The starting design was an antibody Fv modelled against a DUF2442 domain-containing protein from Selenomonadaceae, and it sat on the target mainly through its heavy chain (HC), with a small contribution from the light chain (LC). Structures and binding changes alike were predicted by computation, and none was measured.

Target sequence: MRIHPIAVKPLSNYILSVTFSNGEHRHFDVKPYLDIPFFTPLKNMEEFKQVFVNDFTVEWKNGRDIAPHELYDGSVSAPTSV

Starting design: VH: QVQLQESGPGLVKPSETLSLTCTVSGGSISSSKEYWGWIRQPPGKGLEWIGSIYYNGSTYYNPSLKSRVTISVDTSKNQFSLKMNSMTAADTAVYYCAREVIYESYSSNDDTETVFAYWGQGTLVTVSS VL: QSALTQPPSVSGAPGQRVAISCTGSSANIGAGNDVHWYQQLPRTAPKLLIYGNNKRPSGVPDRFSGSQSGTSASLVITGLQPEDEADYFCQSWDSSVKSDVFGTGTKVTVL

Here is the predicted structure of the unmutated complex.
């Protein structure tokens, strides 16, 4: 059983802000993926910003997505904001 | 209708690397957005999951085998592959490839899970001098 | 990590009911992870029989049913047929070791 996203927002520097099904708010850094050929188009910030939640994970409108098993495990707790 | 077929050598010498390929037909790996798995079965024994690969190349592995297993995907050939280093007699088994489908579970949180919905016919790999 | 435990064998006459238990732990079935069942006829690949505890894929007869409670699951075959003679494996995800785990397997014999 895997925790899945319910909301996503693109932040600066290729960071995603993700709200998960367990109520957690976490940050996912996409930068390590940008050197992988599948993900290279996301270096374009206008492409990166077009991110949404599908049934299982986060996906970009250009068809890229993060493997469901990597999203939660690759994220960190979001910093507290004031 | 999706079909899977394993291919590779049936005999591997001890300490050598096993290399198997699964060819997918009747559907496309790149358009399916699913996982693809390898499972093995020693003769007369049970099933052991080896690892799985997401269509985009992301992998996850059985922790007991992870140090010597590599799974890869080639979407242009509609294939995914298994390499297993340092083979021993204990690795003699029938090796299966499978399509690992993502579905919504009936949990209270609509959790996602996977299942090995379609299997190849299997290929026997014997490790012997 | 522990495998899911199944009886080594069960048997029944044609038309009878047999049940196969699958016993797990708090880390797998008891963690709320779904149980799947596979049928393996002699010298063939496993075939998905039940997924998501109780769902039948298209083409699986309704005489096969599954259930889950606590840390255990059960596969029930009613109206047992000679062609049901096979090995049956349960499977779930183990959240503590982060691995798919299979049951030890049950041979069903039709008398």
């Amino acid at each position: 059983m895997r925790i899945h996203p319910i909301a996503v927002k693109p932040l600066s520097n290729y960071i995603l802000s993700v709200t998960f099904s367990n109520g957690e708010h976490r940050h996912f850094d996409v930068k390590p993926y940008l050197d992988i050929p599948f993900f290279t188009p996301l270096k374009n910030m206008e492409e990166f910003k077009q991110v949404f939640v599908n049934d299982f994970t986060v996906e970009w409108k250009n068809g890229r997505d993060i493997a469901p098993h990597e999203l939660y495990d690759g994220s960190v707790s979001a910093p507290t904001s004031v | 209708q999706v079909q899977l077929q394993e291919s590779g050598p049936g005999l591997v010498k001890p300490s050598e690397t096993l290399s198997l390929t699964c060819t997918v037909s009747g559907g496309s790996i790149s358009s399916s957005k699913e996982y693809w798995g390898w499972i093995r079965q020693p003769p007369g024994k049970g099933l052991e999951w080896i690892g799985s690969i997401y269509y985009n190349g992301s992998t996850y592995y059985n922790p007991s085998l992870k140090s010597r297993v590599t799974i890869s995907v080639d979407t242009s050939k509609n294939q995914f592959s298994l390499k297993m280093n340092s083979m021993t007699a204990a690795d003699t088994a029938v090796y299966y490839c499978a399509r690992e489908v993502i579905y919504e579970s009936y949990s209270s949180n609509d959790d996602t899970e996977t299942v090995f919905a379609y299997w190849g016919q299997g290929t026997l790999v014997t490790v012997s001098s | 990590q522990s495998a899911l435990t199944q009886p080594p064998s069960v048997s029944g006459a044609p038309g009878q009911r047999v049940a196969i238990s699958c016993t797990g732990s708090s880390a797998n079935i008891g963690a709320g992870n779904d149980v799947h069942w596979y049928q393996q006829l002699p010298r063939t690949a496993p075939k998905l029989l039940i997924y998501g505890n109780n769902k039948r894929p298209s083409g699986v007869p309704d005489r096969f049913s599954g259930s889950q409670s606590g840390t255990s699951a059960s596969l029930v075959i009613t109206g047992l047929q000679p062609e049901d003679e096979a090995d049956y494996f349960c499977q779930s995800w183990d959240s503590s070791v982060k691995s798919d785990v299979f049951g030890t397997g049950t041979k069903v014999t039709v008398l």

Residues are numbered sequentially along each chain, not by an antibody scheme. In CDR-H1, HC K33 formed a salt bridge with target E59 and a hydrogen bond to the backbone of target G63, while HC Y35 lay against target P68 and H69, hydrogen bonding to the latter. In CDR-H2, HC Y54, Y55 and N56 gathered around target D65 and F38, and HC S58, T59 and Y60 met target E70, H69 and R2. CDR-H3 covered target F56 with HC I102 and T112 and reached the target's N-terminus, where LC N33 also touched target M1.

The first design, HC K33R+I102Y, was predicted to weaken binding greatly. HC R33 gave up the lysine's links to target E59 and G63 for a salt bridge with target D55, and HC Y102 hydrogen bonded to D55 too. HC Y35 and Y54 both lost target P68, suggesting that the larger side chains had shifted the Fv on its site.

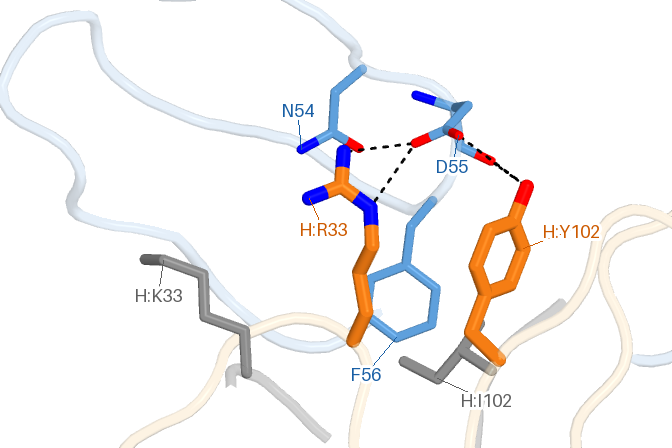
HC K33R+I102Y near target D55 and F56, with the old binder laid onto the new pose, old side chains gray, new ones orange and target residues blue. Each close-up shows one of several predicted models, with close polar atoms joined by dashes; a bond that most other predictions lack is treated as absent in the text.

With HC Y35E+E104L, computed binding went down. HC E35 kept a hydrogen bond to target H69 and found a salt bridge with target R2, but lost the ring's packing against P68 and H69. HC L104 settled against target D55 and F56, which the glutamate had only grazed. These gains probably could not repay the loss of the tyrosine.

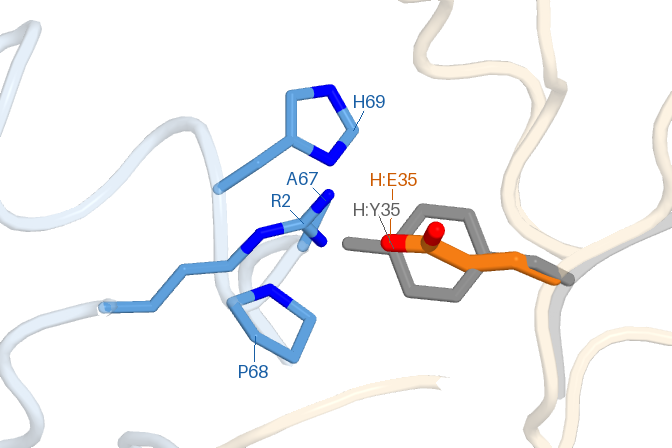
HC Y35E beside target R2, P68 and H69.

HC I102Y+LC G32E reduced predicted binding sharply. LC E32 made fuller contact with target M1, and HC Y102 again hydrogen bonded to target D55. Although unmutated this time, HC K33 lost target E59 and G63, and HC Y35 left target P68. The repeated pattern hinted that a ring at HC 102 displaced CDR-H1.

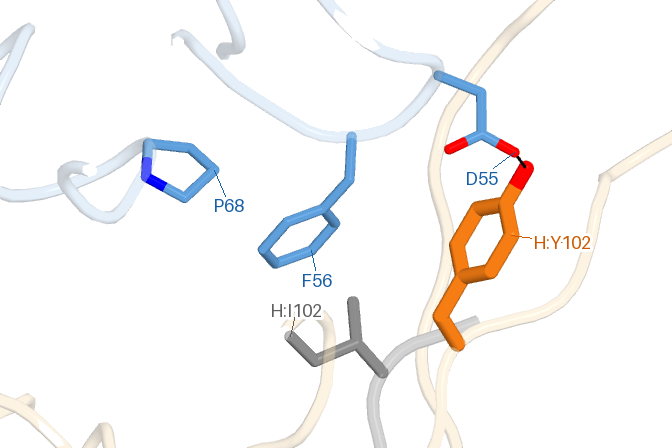
HC I102Y beside target D55, F56 and P68.

Computed binding also fell steeply for HC N56D+I102Y. The complex could not be modelled reliably, so no new contacts could be read. HC N56 had touched target F38 and hydrogen bonded to the backbone of target D65. Aspartate lacks the amide's hydrogen bond donor and would bring negative charge near D65, a plausible cost on top of any from HC I102Y.

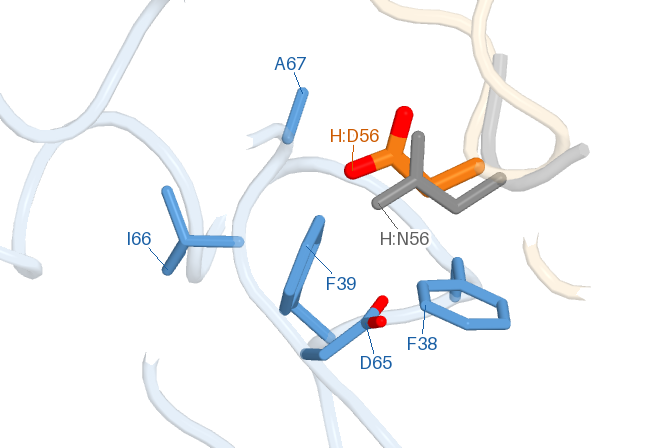
HC N56D with target F38, F39 and D65.

HC S58F+E104Y was predicted to weaken binding. HC F58 traded the serine's hydrogen bond with target E70 for packing against target Y33, F39, A67 and E70, while HC Y104 stayed at the fringe of the interface. Covering a carboxylate while removing its partner may have outweighed the added nonpolar contact.

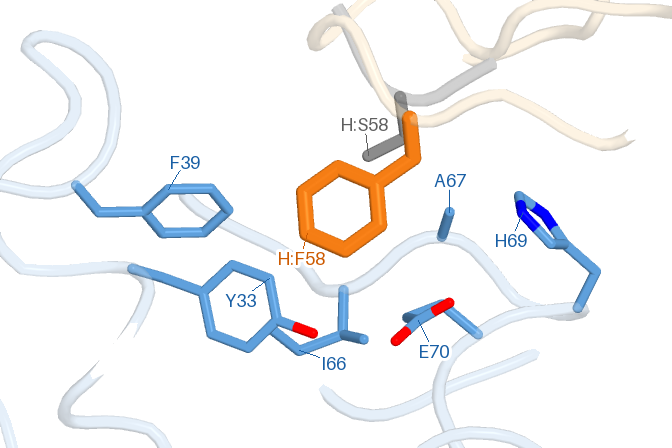
HC S58F among target Y33, F39, A67 and E70.

Predicted binding was improved by HC D111L+T114S, which became the running best. HC D111 had rested on target M1, whereas the leucine lay against target I3, and LC W93 came into contact with M1. HC S114 lost the threonine's faint touch on target R2. A leucine plausibly suited these nonpolar neighbours better than a carboxylate, though neither mutation was tried alone.

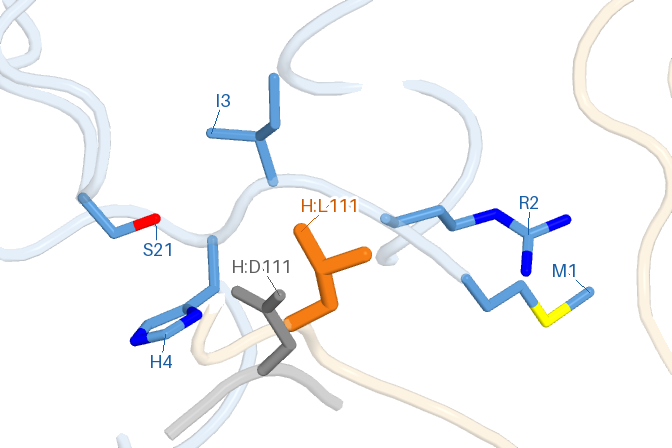
HC D111L along target M1, R2, I3 and H4.

On that new background, HC I102Y+D110R lowered computed binding. HC Y102 still met target F56, but HC R110 lost the backbone hydrogen bond that position had made to target H4. The backbone pairing of HC T112 with target R2 also went, as did the contacts of HC L111 with target I3 and LC W93 with target M1, suggesting a looser hold on the N-terminus.

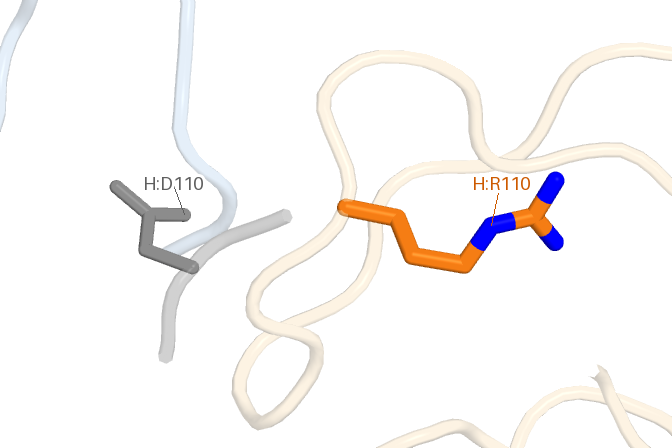
HC D110R, with the old binder laid onto the new pose and no target residue near enough to be drawn.

HC Y103G+E113M raised computed binding and was carried forward as the running best. HC M113 lay against target R2 and F56, where the glutamate had touched M1. HC L111 moved from target I3 to H4 and F56, and HC S114 hydrogen bonded to R2, while the backbone bonds from HC D110 and T112 disappeared. HC 103 only brushed F56 before and after, so the glycine may have acted by letting the loop repack.

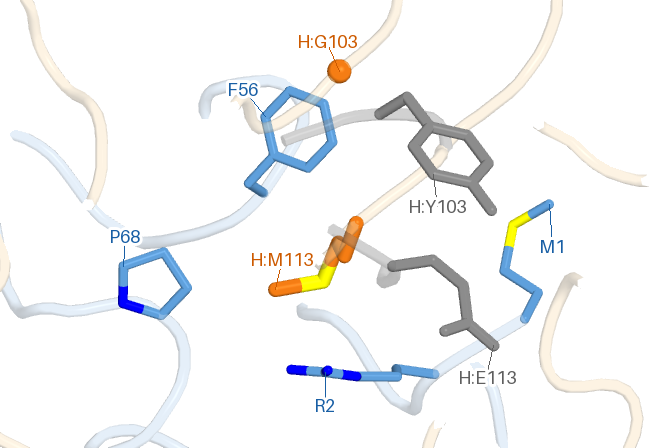
HC E113M and Y103G with target M1, R2, F56 and P68.

For HC K33L+Y60V, predicted binding was greatly reduced. HC L33 touched target F56 but could not replace the lysine's hydrogen bond to the backbone of target G63, and a salt bridge between LC D100 and target R2 was lost. HC V60 still reached target H69 as the tyrosine had, making the missing lysine the likelier cause.

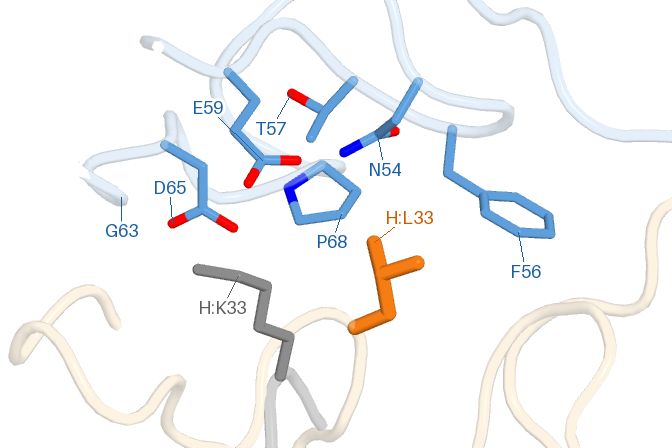
HC K33L with target F56, E59, G63 and D65.

Computed binding went down with HC I102F+LC W93S. HC F102 kept the isoleucine's contact with target F56 and added P68. The small LC S93, however, no longer covered target R2 as the tryptophan had, and R2 also lost its bonds to HC S114 and LC D100. Either the uncovered arginine or the extra bulk at HC 102 could have been responsible.

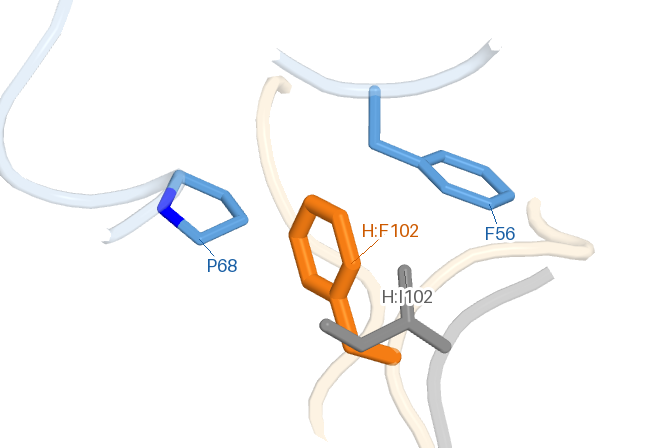
HC I102F beside target F56 and P68.

HC Y35I+T59N was predicted to weaken binding substantially. HC I35 made no lasting contact with the target, forfeiting the tyrosine's packing on target P68 and H69 and its hydrogen bonding to H69. HC N59 lost the backbone bond to that same histidine, and HC K33 let go of target G63. Stripping H69 of partners from both sides probably explained much of the drop.

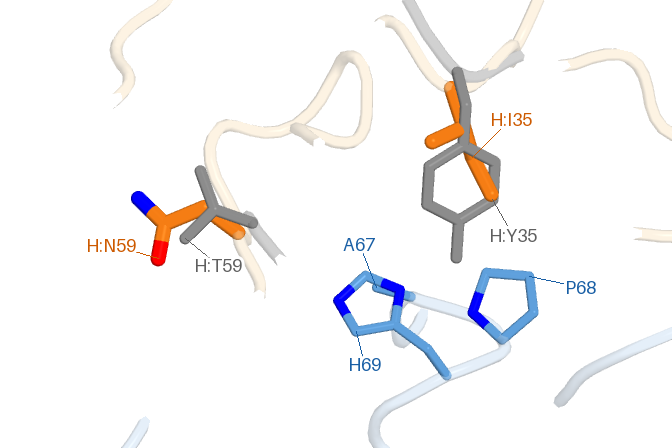
HC Y35I+T59N around target A67, P68 and H69.

A large fall in computed binding followed HC Y55W+G103A. Like the tyrosine, HC W55 lay against target F38 and D65 and hydrogen bonded to D65, and HC A103 lost only a marginal touch on target F56. The contacts did not explain a change of this size.

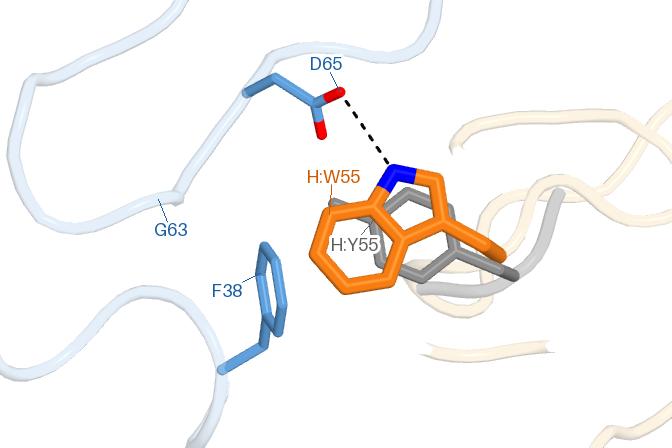
HC Y55W against target F38, G63 and D65.

HC N56W+M113D was predicted to strengthen binding and took over as the running best. HC W56 kept the asparagine's contact with target F38 and its bond to the D65 backbone, spread onto target Y33, F39 and A67, and hydrogen bonded to the D65 side chain. An indole seemed well matched here, offering a broad face to the aromatic patch and a donor to the acid. HC D113 left target F56 to lie along M1 and R2, bonding to the R2 backbone. LC N33 and D34 gained contacts with the same N-terminal stretch, while HC S114 and LC D100 released R2. Either mutation, or both, could have supplied the gain.

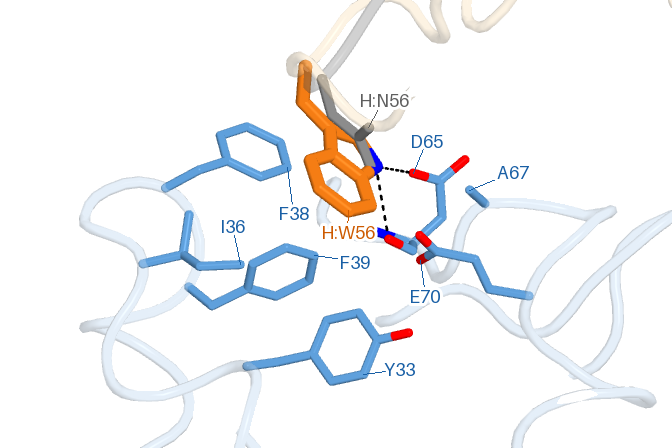
HC N56W among target Y33, F38, F39, D65 and A67.

With HC Y35L+LC K98I, predicted binding dropped sharply, and the model gave no dependable placement for the Fv. Leucine could not offer the hydrogen bonds HC Y35 had made to target H69, nor could isoleucine keep the salt bridge between LC K98 and target D73. Both losses may have contributed.

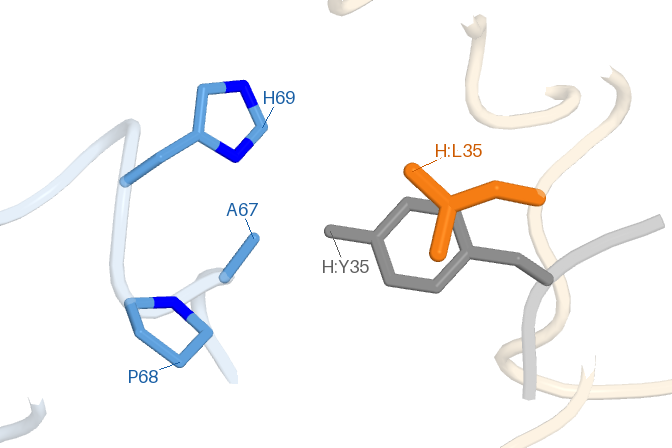
HC Y35L with target A67, P68 and H69.

HC W56I+T112F reduced predicted binding. HC I56 still touched target F38 and F39 but lost Y33, A67 and the hydrogen bonding to D65, while HC 112 remained peripheral. LC N33 and D34 slipped off the target's N-terminus, and although HC K33 gained a salt bridge with target D65, HC E104 came close to the like-charged target D55. Nonpolar character alone seemed insufficient at HC 56.

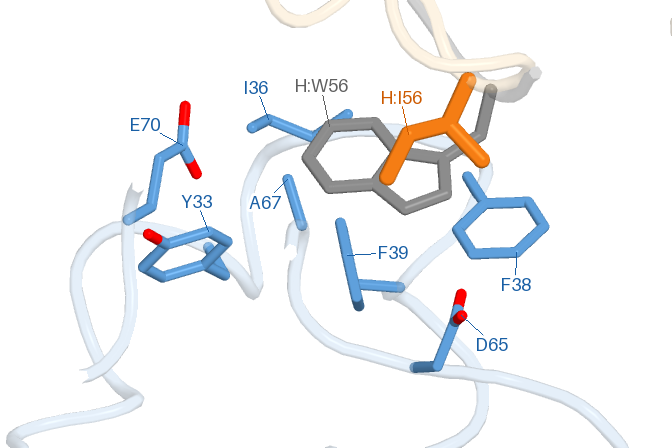
HC W56I among target Y33, F38, F39, D65 and A67.

Computed binding went far down for HC Y54H+LC N33F, whose pose was too uncertain to interpret. HC Y54 had hydrogen bonded to target D65 while lying across A67 and P68, a span the shorter histidine might not manage. LC N33 had sat against target R2, where a phenylalanine might have been crowded.

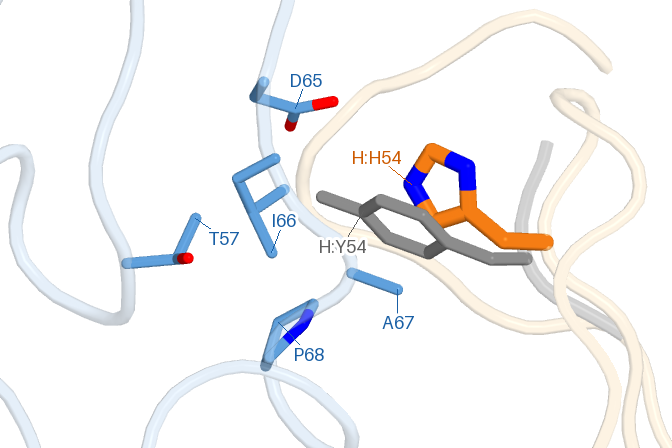
HC Y54H near target D65, A67 and P68, with the variant laid onto the earlier design's pose.

HC Y60V+T112P left predicted binding essentially unchanged, and the running best stayed as it was. HC V60 preserved the contact with target H69, and HC P112, like the threonine, only skimmed target M1. This apparent tolerance for valine strengthened the suspicion that HC K33L had caused the earlier loss when paired with Y60V.

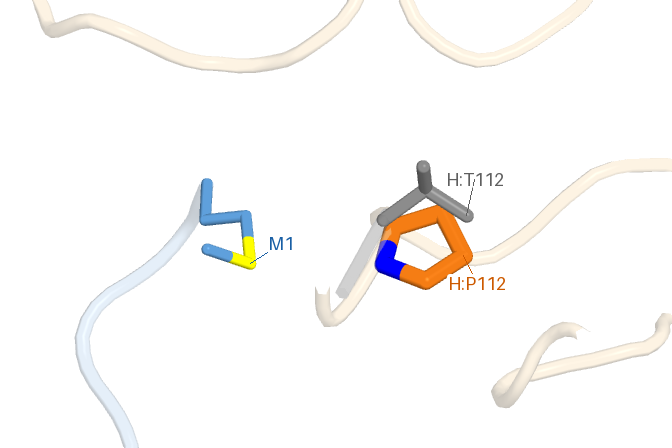
HC T112P near target M1.

HC Y35A+L111Y was predicted to weaken binding severely, and no trustworthy pose emerged. Alanine removed the ring and hydroxyl with which HC Y35 had held target P68 and H69, in line with the other replacements there. HC L111 had fitted against target M1, D55 and F56, and any cost of the larger tyrosine could not be separated out.

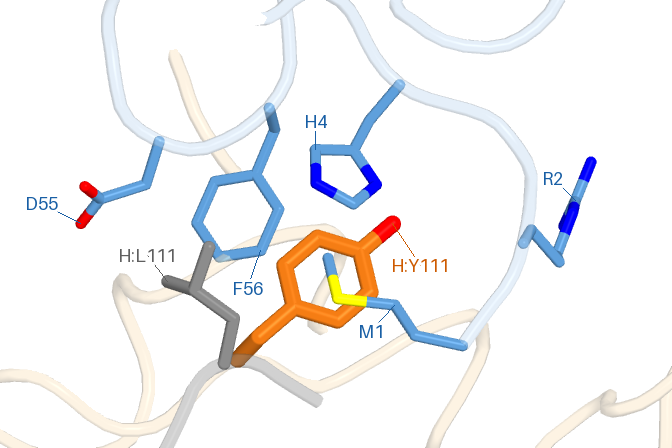
HC L111Y near target M1, D55 and F56, with the variant laid onto the earlier design's pose.

The best design overall was therefore HC N56W+Y103G+D111L+E113D+T114S, with the LC unchanged. Its predicted binding was much stronger than the start's, and its interface was modelled with confidence.

Final design: VH: QVQLQESGPGLVKPSETLSLTCTVSGGSISSSKEYWGWIRQPPGKGLEWIGSIYYWGSTYYNPSLKSRVTISVDTSKNQFSLKMNSMTAADTAVYYCAREVIGESYSSNDLTDSVFAYWGQGTLVTVSS VL: QSALTQPPSVSGAPGQRVAISCTGSSANIGAGNDVHWYQQLPRTAPKLLIYGNNKRPSGVPDRFSGSQSGTSASLVITGLQPEDEADYFCQSWDSSVKSDVFGTGTKVTVL

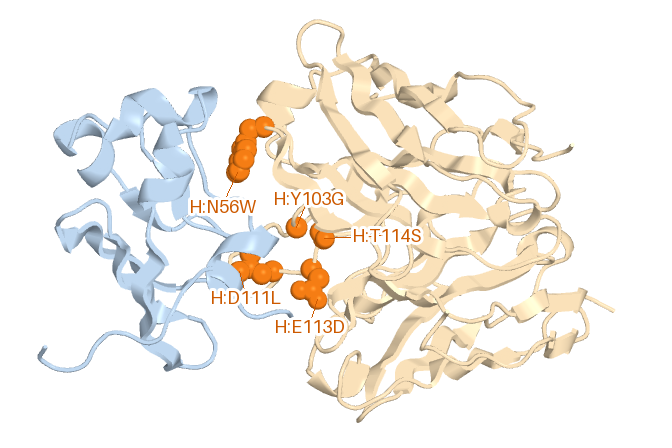
The whole final complex, with the target pale blue, the binder pale orange and side chains that differ from the start as orange spheres.

Because mutations came in pairs, the preference at any single position remained an inference. The predictions favored a core built around target D65 to E70: tyrosine at HC 35 to pack against and hydrogen bond with H69, tyrosines at HC 54 and 55 to bond with D65, and tryptophan at HC 56 to cover target Y33, F38 and F39 while also bonding to D65. Around that core they favored lysine at HC 33 for target G63, serine and threonine at HC 58 and 59 for target E70 and H69, and lysine at LC 98 for target D73.

Toward target F56 and the N-terminus, the predictions favored aliphatic side chains at HC 102 and 111, glycine at HC 103, and HC D113 with LC N33, D34 and W93 around target M1 and R2. HC 60 and 112 appeared to have room for variation. The changes to avoid were replacing HC Y35 or K33, putting an aromatic ring at HC 102, and trading hydrogen bonds to target D65, H69 or E70 for nonpolar contact alone, since every design that did so had weaker predicted binding.